The target was VapC, a bacterial ribonuclease of the toxin-antitoxin systems. Its site was a largely helical surface with an adjoining loop, where aromatic and aliphatic side chains lay among charged ones.

Target sequence: MLVDTNIVSYFFRKDTRAAFYEPHVKGKTLFISFITVAELYKWPLERNWSDENKQRLIQYMRSYAVLPFDDQLAWKWAELTVAAKKAGNELSWADSWIAATALRHNLPLVTHNGKHFGKVPGVTLISENRENV

Starting design, a 65-residue minibinder: NDDRMGRFLFAVSNAIRAAPTREEFLRRVNAAIEEIRAEDGDDDDEEVEELYDMADLFAMYAYPQ

Predicted structure:
């Protein structure tokens, strides 16, 4: 299953919301988008982390399977964003790439922001947002 | 800027597939960053420096010492 940036952050920081998602991810292969990797990397750069702490984040991220940023993903992203614009349901830039990744690889998406992705046809969502819990 | 991040990540992904070493990876990605700088923002050093810093993190991930 594909997890978005917020879900990875909850597990990494041991946020209380991680407990809502642990039952869904236990014993499963967890995938992340190349976009999620870039978003997570901004944190140590903005905070000027030591090389040792950067290595700890990088080693943690090895517990996820990173899906590549390639031409097939870009094609799926273009189809998705054109269709969303025509329907008046535009996603943020990062969310559009994450949705495209889920569609490209036919993966369920684990997200705390399920309402934004609910407008995307063909994405199976797993969300424990406040309105679902 | 979002377009720059997409072009950067595309270059990173391609370089991981093609480069056998960290040095070759960084050479390819740093060249792509310079092309981005030349095309869209000659004087935006902060955004470009972020891309260089991010390339180092990707290099540590893909080419562990």
């Amino acid at each position: 299953m594909l997890v978005d940036t917020n879900i990875v952050s909850y597990f990494f920081r041991k946020d209380t919301r991680a407990a809502f998602y642990e039952p869904h991810v236990k014993g499963k292969t967890l995938f992340i988008s190349f976009i999620t990797v870039a978003e997570l990397y901004k944190w140590p750069l903005e905070r000027n982390w030591s090389d040792e702490n950067k290595q700890r984040l990088i080693q943690y991220m090895r517990s996820y399977a990173v899906l590549p940023f390639d031409d097939q993903l870009a094609w799926k992203w273009a189809e998705l964003t054109v269709a969303a614009k025509k329907a008046g349901n535009e996603l943020s830039w990062a969310d559009s790439w994450i949705a495209a990744t889920a569609l490209r690889h036919n993966l369920p998406l684990v997200t705390h922001n399920g309402k934004h992705f609910g407008k995307v046809p063909g994405v199976t969502l797993i969300s424990e947002n406040r309105e679902n819990v | 800027n979002d377009d720059r991040m997409g072009r950067f990540l595309f270059a990173v992904s391609n370089a991981i597939r093609a480069a056998p070493t960290r040095e070759e990876f960084l050479r390819r990605v740093n060249a792509a960053i310079e092309e981005i700088r030349a095309e869209d923002g000659d004087d935006d050093d902060e955004e470009v420096e972020e891309l260089y810093d991010m390339a180092d993190l990707f290099a540590m991930y893909a080419y562990p010492q």

The binder faced the site with helices 1 and 3. Each design was compared with the best one so far, called the parent. All structures and effects on binding were computed, and none was tested by experiment.

The first design was p.Asp2Glu/p.Met60Glu. In helix 1, Asp2 lay against target Trp93; in helix 3, Met60 touched target Gln55 and Ile58. The calculation favored the pair, which became the parent. Glu2 stayed on Trp93, while Glu60 kept Ile58 and hydrogen-bonded to Gln55. Binder Glu50 also gained a salt bridge to target Lys42. These polar contacts may explain the gain, though neither replacement was tested alone.

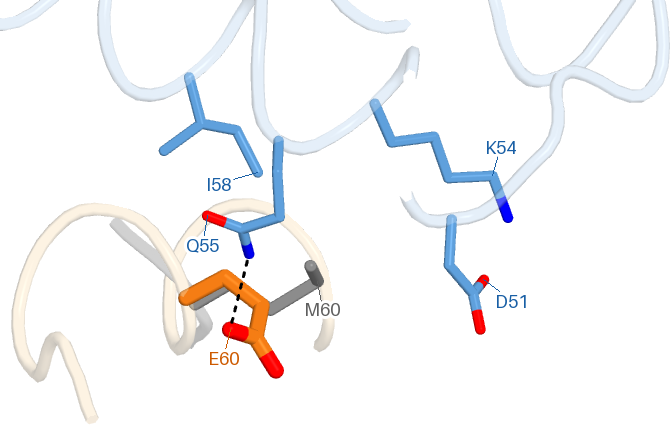
The p.Met60Glu replacement, with the old side chain gray, the new one orange, and target Asp51, Lys54, Gln55 and Ile58 blue. The close-ups each come from a single predicted structure, whose polar contacts are dashed; the text follows the consensus of the predictions, so the two can differ.

In p.Tyr61Gln, the helix 3 tyrosine being replaced rested on target Arg62 and Val66, its backbone hydrogen-bonded to Arg62. This design was far inferior by the score. No reliable binding arrangement emerged, suggesting that this parent depended on the ring's packing.

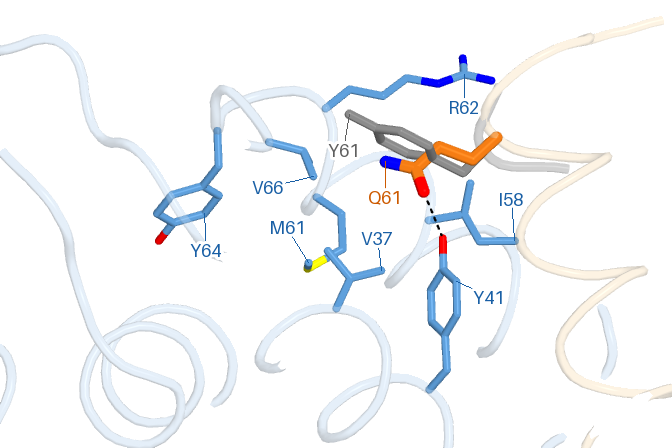
The p.Tyr61Gln replacement among target Tyr41, Ile58, Arg62 and Val66.

The design p.Glu60Ser/p.Tyr61His changed the same tyrosine and the glutamate bonded to target Gln55. It was strongly disfavored by the calculation. The binder could not be placed with confidence, perhaps because two smaller side chains left this end of helix 3 poorly supported.

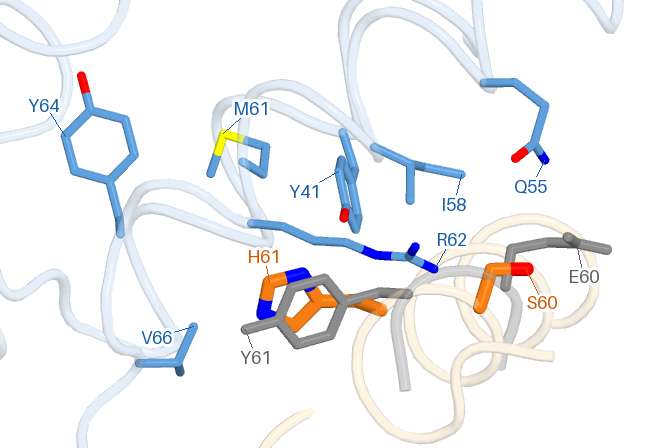
The p.Glu60Ser/p.Tyr61His replacements near target Gln55, Ile58, Arg62 and Val66.

In helix 1, p.Met5Trp/p.Val12Ile replaced a methionine lying on target Trp93 and a valine grazing target Phe34. The modelled interaction became much weaker. Its geometry was uncertain, so crowding by the larger side chains was only a possible cause.

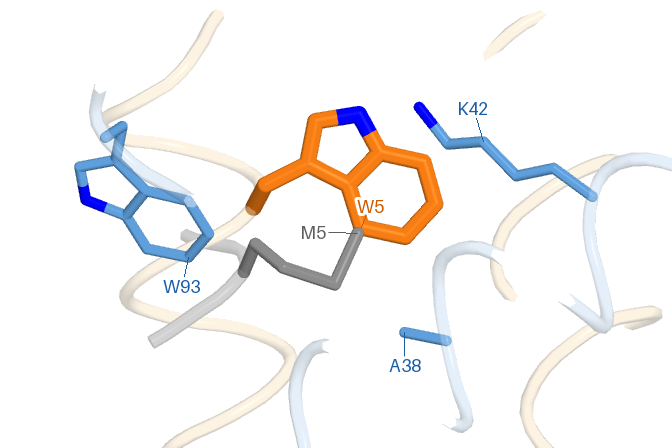
The p.Met5Trp replacement beside target Ala38, Lys42 and Trp93.

Next came p.Gly6Thr/p.Ala62Phe. Gly6 in helix 1 only brushed target Phe69 and Trp93, and Ala62 in helix 3 had no lasting target contact. The calculation strongly favored this design, and it became the parent. Thr6 hydrogen-bonded to Trp93 and touched target Trp97, while Phe62 reached target Phe34 and Val66. Together they probably filled unused space, outweighing the loss of the salt bridge from binder Glu50.

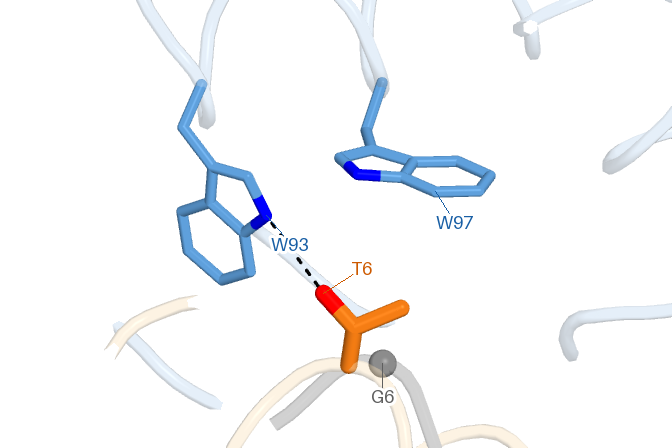
The p.Gly6Thr replacement with target Trp93 and Trp97.

In helix 3, p.Asp53Leu/p.Glu60Met removed two acids, the first touching target Leu45 and the second contacting target Gln55, Ile58 and Arg62. By the score, the result was inferior. Leu53 still touched Leu45, and Met60 kept its neighbors but lacked the hydrogen bond to Gln55. Added hydrophobicity apparently did not repay the lost polar contact.

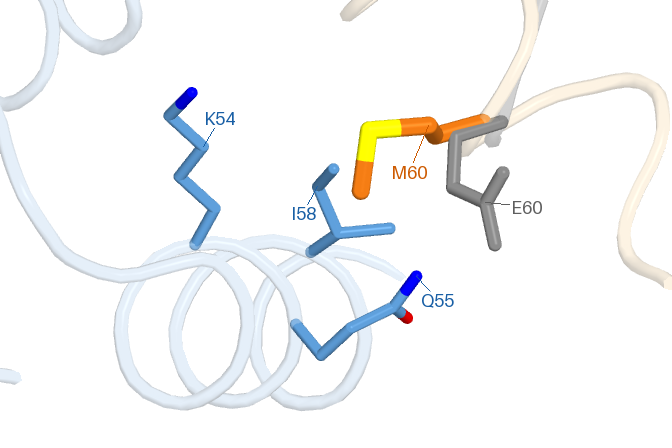
The p.Glu60Met replacement near target Lys54, Gln55 and Ile58.

The design p.Met5Arg/p.Phe10Pro altered Met5, on target Trp93, and Phe10, which spanned target Phe69, Asp70, Ala74 and Trp97. The modelled interaction weakened sharply. Arg5 still reached Trp93, but Pro10 retained only Phe69. Proline offers less surface and lacks the backbone NH that a helix uses, so it may have harmed both packing and shape, although the arginine could also have contributed.

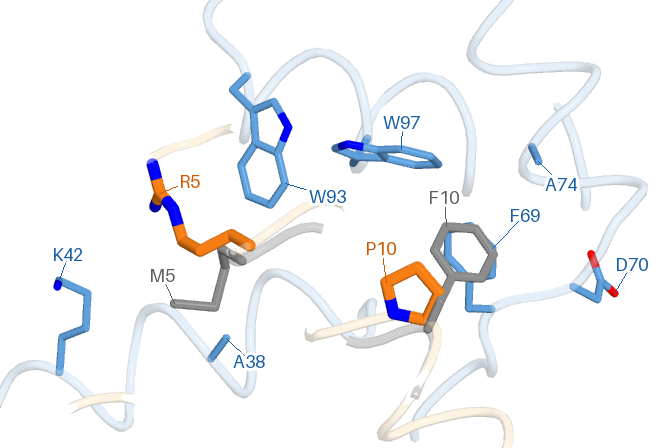
The p.Met5Arg/p.Phe10Pro replacements with target Phe69, Asp70, Ala74, Trp93 and Trp97.

With p.Glu2Gly/p.Phe58Met, the changes fell on Glu2, against target Trp93, and on Phe58 of helix 3, against target Phe34, Val37 and Tyr41. The calculation heavily disfavored the pair. Gly2 scarcely reached Trp93, and Met58 touched target Ala38 and Tyr41 but neither Phe34 nor Val37. Reduced packing on both helices was the likely cause.

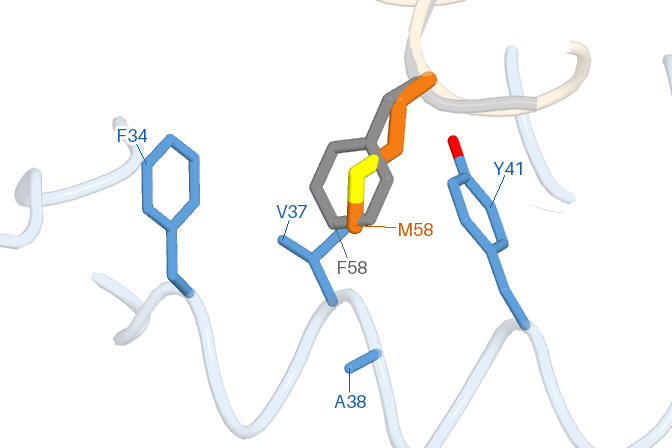
The p.Phe58Met replacement among target Phe34, Val37, Ala38 and Tyr41.

The replacement p.Tyr61Gln was then made in the current parent, where Tyr61 touched target Ile58, Met61, Arg62 and Val66 and hydrogen-bonded to the backbone of target Tyr64. The modelled interaction grew stronger, and the replacement was kept. Gln61 hydrogen-bonded to target Tyr41 while retaining Ile58 and a backbone bond to Arg62. The parent in which it had been strongly disfavored lacked only Thr6 and Phe62. Plausibly, Phe62 now covered Val66 and freed position 61 for a polar role.

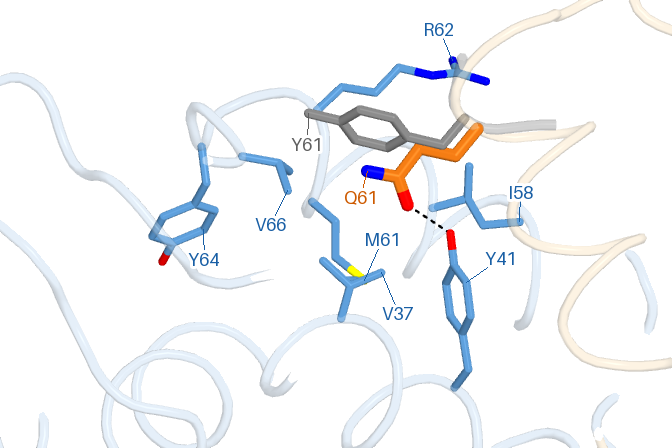
The p.Tyr61Gln replacement with target Tyr41, Ile58, Met61, Arg62, Tyr64 and Val66.

In p.Ile16Val/p.Ala38Ile/p.Asp40Leu, only Ile16 of helix 1 had a steady partner, target Phe34; binder Ala38 and Asp40 lay in helix 2. This design proved superior by the score and became the parent. Val16 only skimmed Phe34, and the helix 2 positions remained off the interface. Elsewhere, binder Glu60 gained a salt bridge to target Arg62, while Gln61 left target Ile58. Contacts at the replaced positions did not explain the gain.

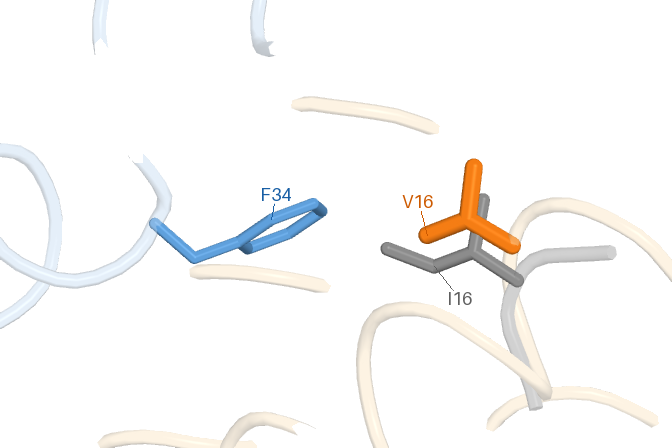
The p.Ile16Val replacement beside target Phe34.

The design p.Leu57Phe changed a helix 3 leucine seated on target Tyr41 and Leu45. It was strongly disfavored by the calculation. No dependable complex was predicted; the broad, rigid ring may not have fitted the space that leucine occupied.

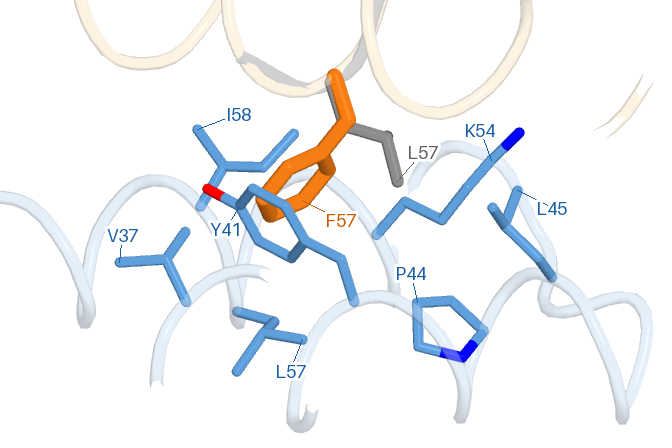
The p.Leu57Phe variant laid onto the parent's pose, near target Tyr41, Pro44, Leu45 and Lys54.

Three helix 1 residues changed in p.Thr6Asn/p.Leu9Phe/p.Phe10Leu. Thr6 contacted target Trp93 and Trp97, Leu9 sat among target Phe34, Ile35, Ala38 and Phe69, and Phe10 touched target Phe69, Asp70 and Trp97. A much weaker modelled interaction followed. Asn6 preserved the threonine's contacts, Phe9 exchanged Phe34 for Trp93, and Leu10 kept only Phe69. Moving the ring from position 10 to 9 probably spoiled the fit, though the effects were not separated.

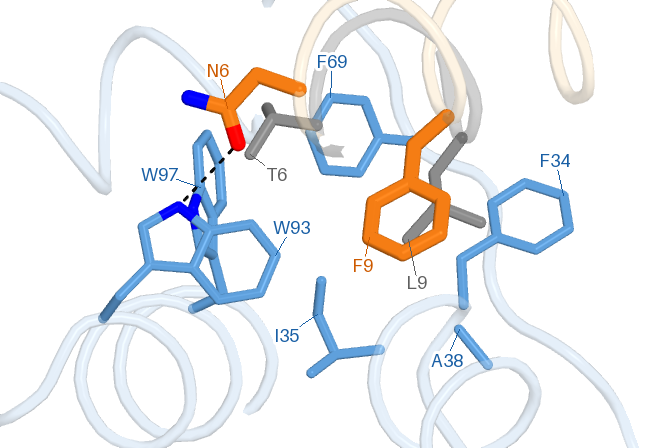
The p.Thr6Asn/p.Leu9Phe replacements with target Phe34, Ile35, Phe69, Trp93 and Trp97.

The design p.Glu2Ala/p.Phe62Met replaced the glutamate on target Trp93 and the ring on target Phe34 and Val66. By the score it was far inferior. Both new residues kept those partners, but binder Glu60 lost its contact with target Gln55 and its salt bridge to target Arg62. Alanine and flexible methionine may have covered the aromatic partners less well.

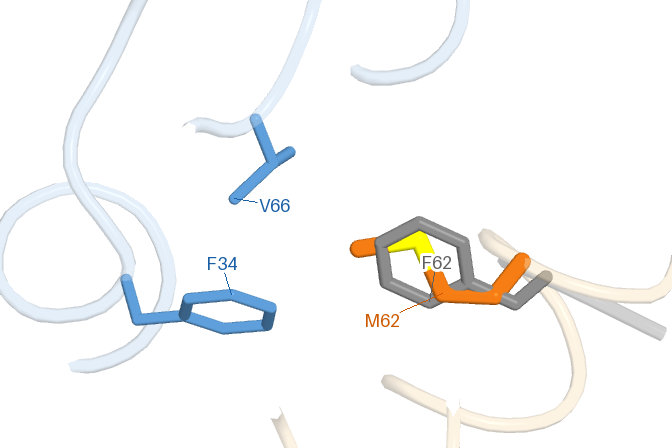
The p.Phe62Met replacement near target Phe34 and Val66.

In p.Glu50Met/p.Glu60His, two helix 3 acids were exchanged. Glu50 lay near the like charge of target Glu46, whereas Glu60 touched target Gln55 and Ile58 and paired with target Arg62. The calculation disfavored this design by a wide margin. The binder's position was unresolved; losing the salt bridge may have outweighed any relief of repulsion.

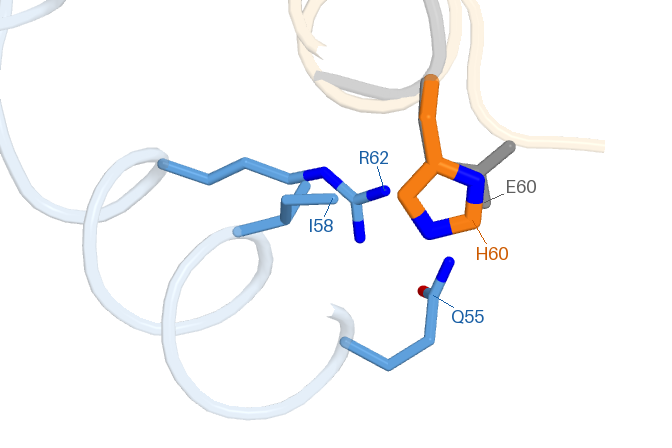
The p.Glu60His replacement laid onto the parent's pose, with target Gln55, Ile58 and Arg62.

The replacement p.Ser13Leu concerned a helix 1 serine that touched target Phe34 and Phe69 and hydrogen-bonded to the latter's backbone. The modelled interaction became far weaker, with no convincing placement of the binder. A leucine side chain cannot make that bond and was probably too bulky so near the target's main chain.

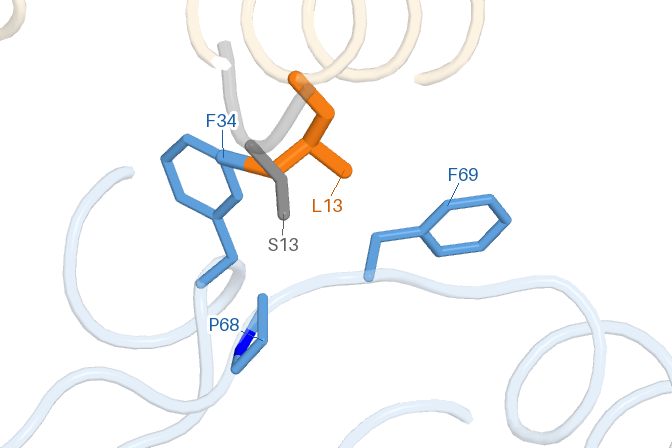
The p.Ser13Leu replacement beside target Phe34, Pro68 and Phe69.

In p.Glu2Gly/p.Leu57Val, the original glutamate touched target Trp93, and the leucine touched target Tyr41 and Leu45. The pair was markedly inferior by the score. No trustworthy contacts could be assigned, but both new residues are shorter and less suited to helices, which may have loosened the interface.

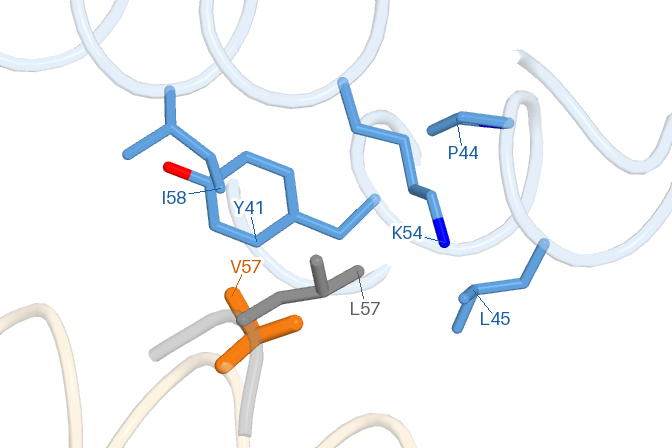
The p.Leu57Val replacement near target Tyr41, Pro44, Leu45 and Ile58.

The design p.Met5Leu/p.Leu57Tyr/p.Phe58Ala changed that leucine again, along with Met5 on target Trp93 and Phe58 on target Phe34, Val37 and Tyr41. The calculation strongly disfavored it and gave no well-defined complex. Enlarging position 57 while removing the adjacent ring likely disrupted packing around Tyr41.

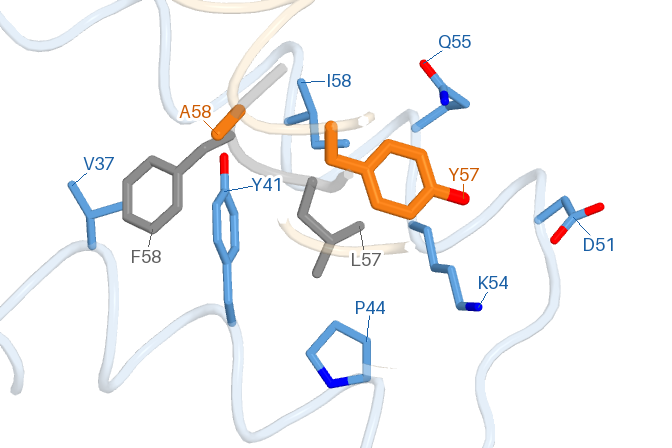
The p.Leu57Tyr/p.Phe58Ala replacements with target Val37, Tyr41, Pro44, Lys54 and Ile58.

The best design overall carried p.Asp2Glu/p.Gly6Thr/p.Ile16Val/p.Ala38Ile/p.Asp40Leu/p.Met60Glu/p.Tyr61Gln/p.Ala62Phe. It was far superior to the start by the score, and its interface was predicted with confidence.

Final sequence: NEDRMTRFLFAVSNAVRAAPTREEFLRRVNAAIEEIRIELGDDDDEEVEELYDMADLFAEQFYPQ

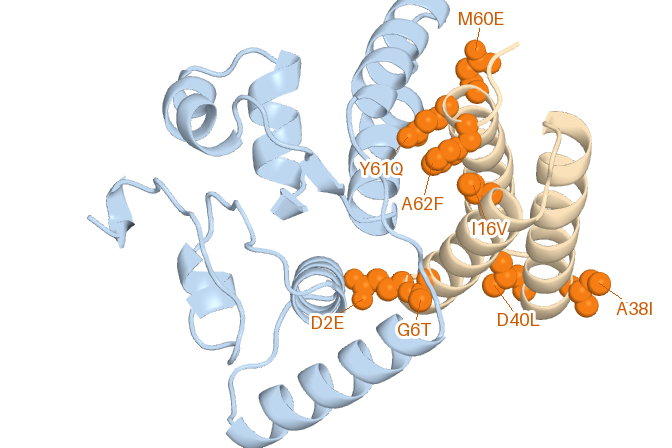
The whole final complex, with the target pale blue, the binder pale orange, and side chains that differ from the start as orange spheres.

Against this target, the predictions favored closely fitted hydrophobic side chains supported by specific polar contacts. On helix 1, that meant Glu2 and Met5 against target Trp93, leucine at 9 among target Phe34, Ile35, Ala38 and Phe69, and an aromatic ring at 10 across Phe69 and target Trp97. Small hydrogen-bonding residues suited positions 6 and 13, reaching Trp93 and the Phe69 backbone, respectively.

On helix 3, they favored Met54, Leu57 and Phe58 around target Tyr41, glutamate at 60 near target Gln55 and Arg62, and phenylalanine at 62 on target Phe34 and Val66. Glutamine at 61 was favored only once Thr6 and Phe62 were present. The clearest changes to avoid were leucine at 13 and phenylalanine at 57, both bulkier than what they replaced. Designs that shortened position 2, replaced Met5, removed the acid at 60, or gave up a ring at 10, 58 or 62 were also disfavored, although each of those changes was tested only alongside others.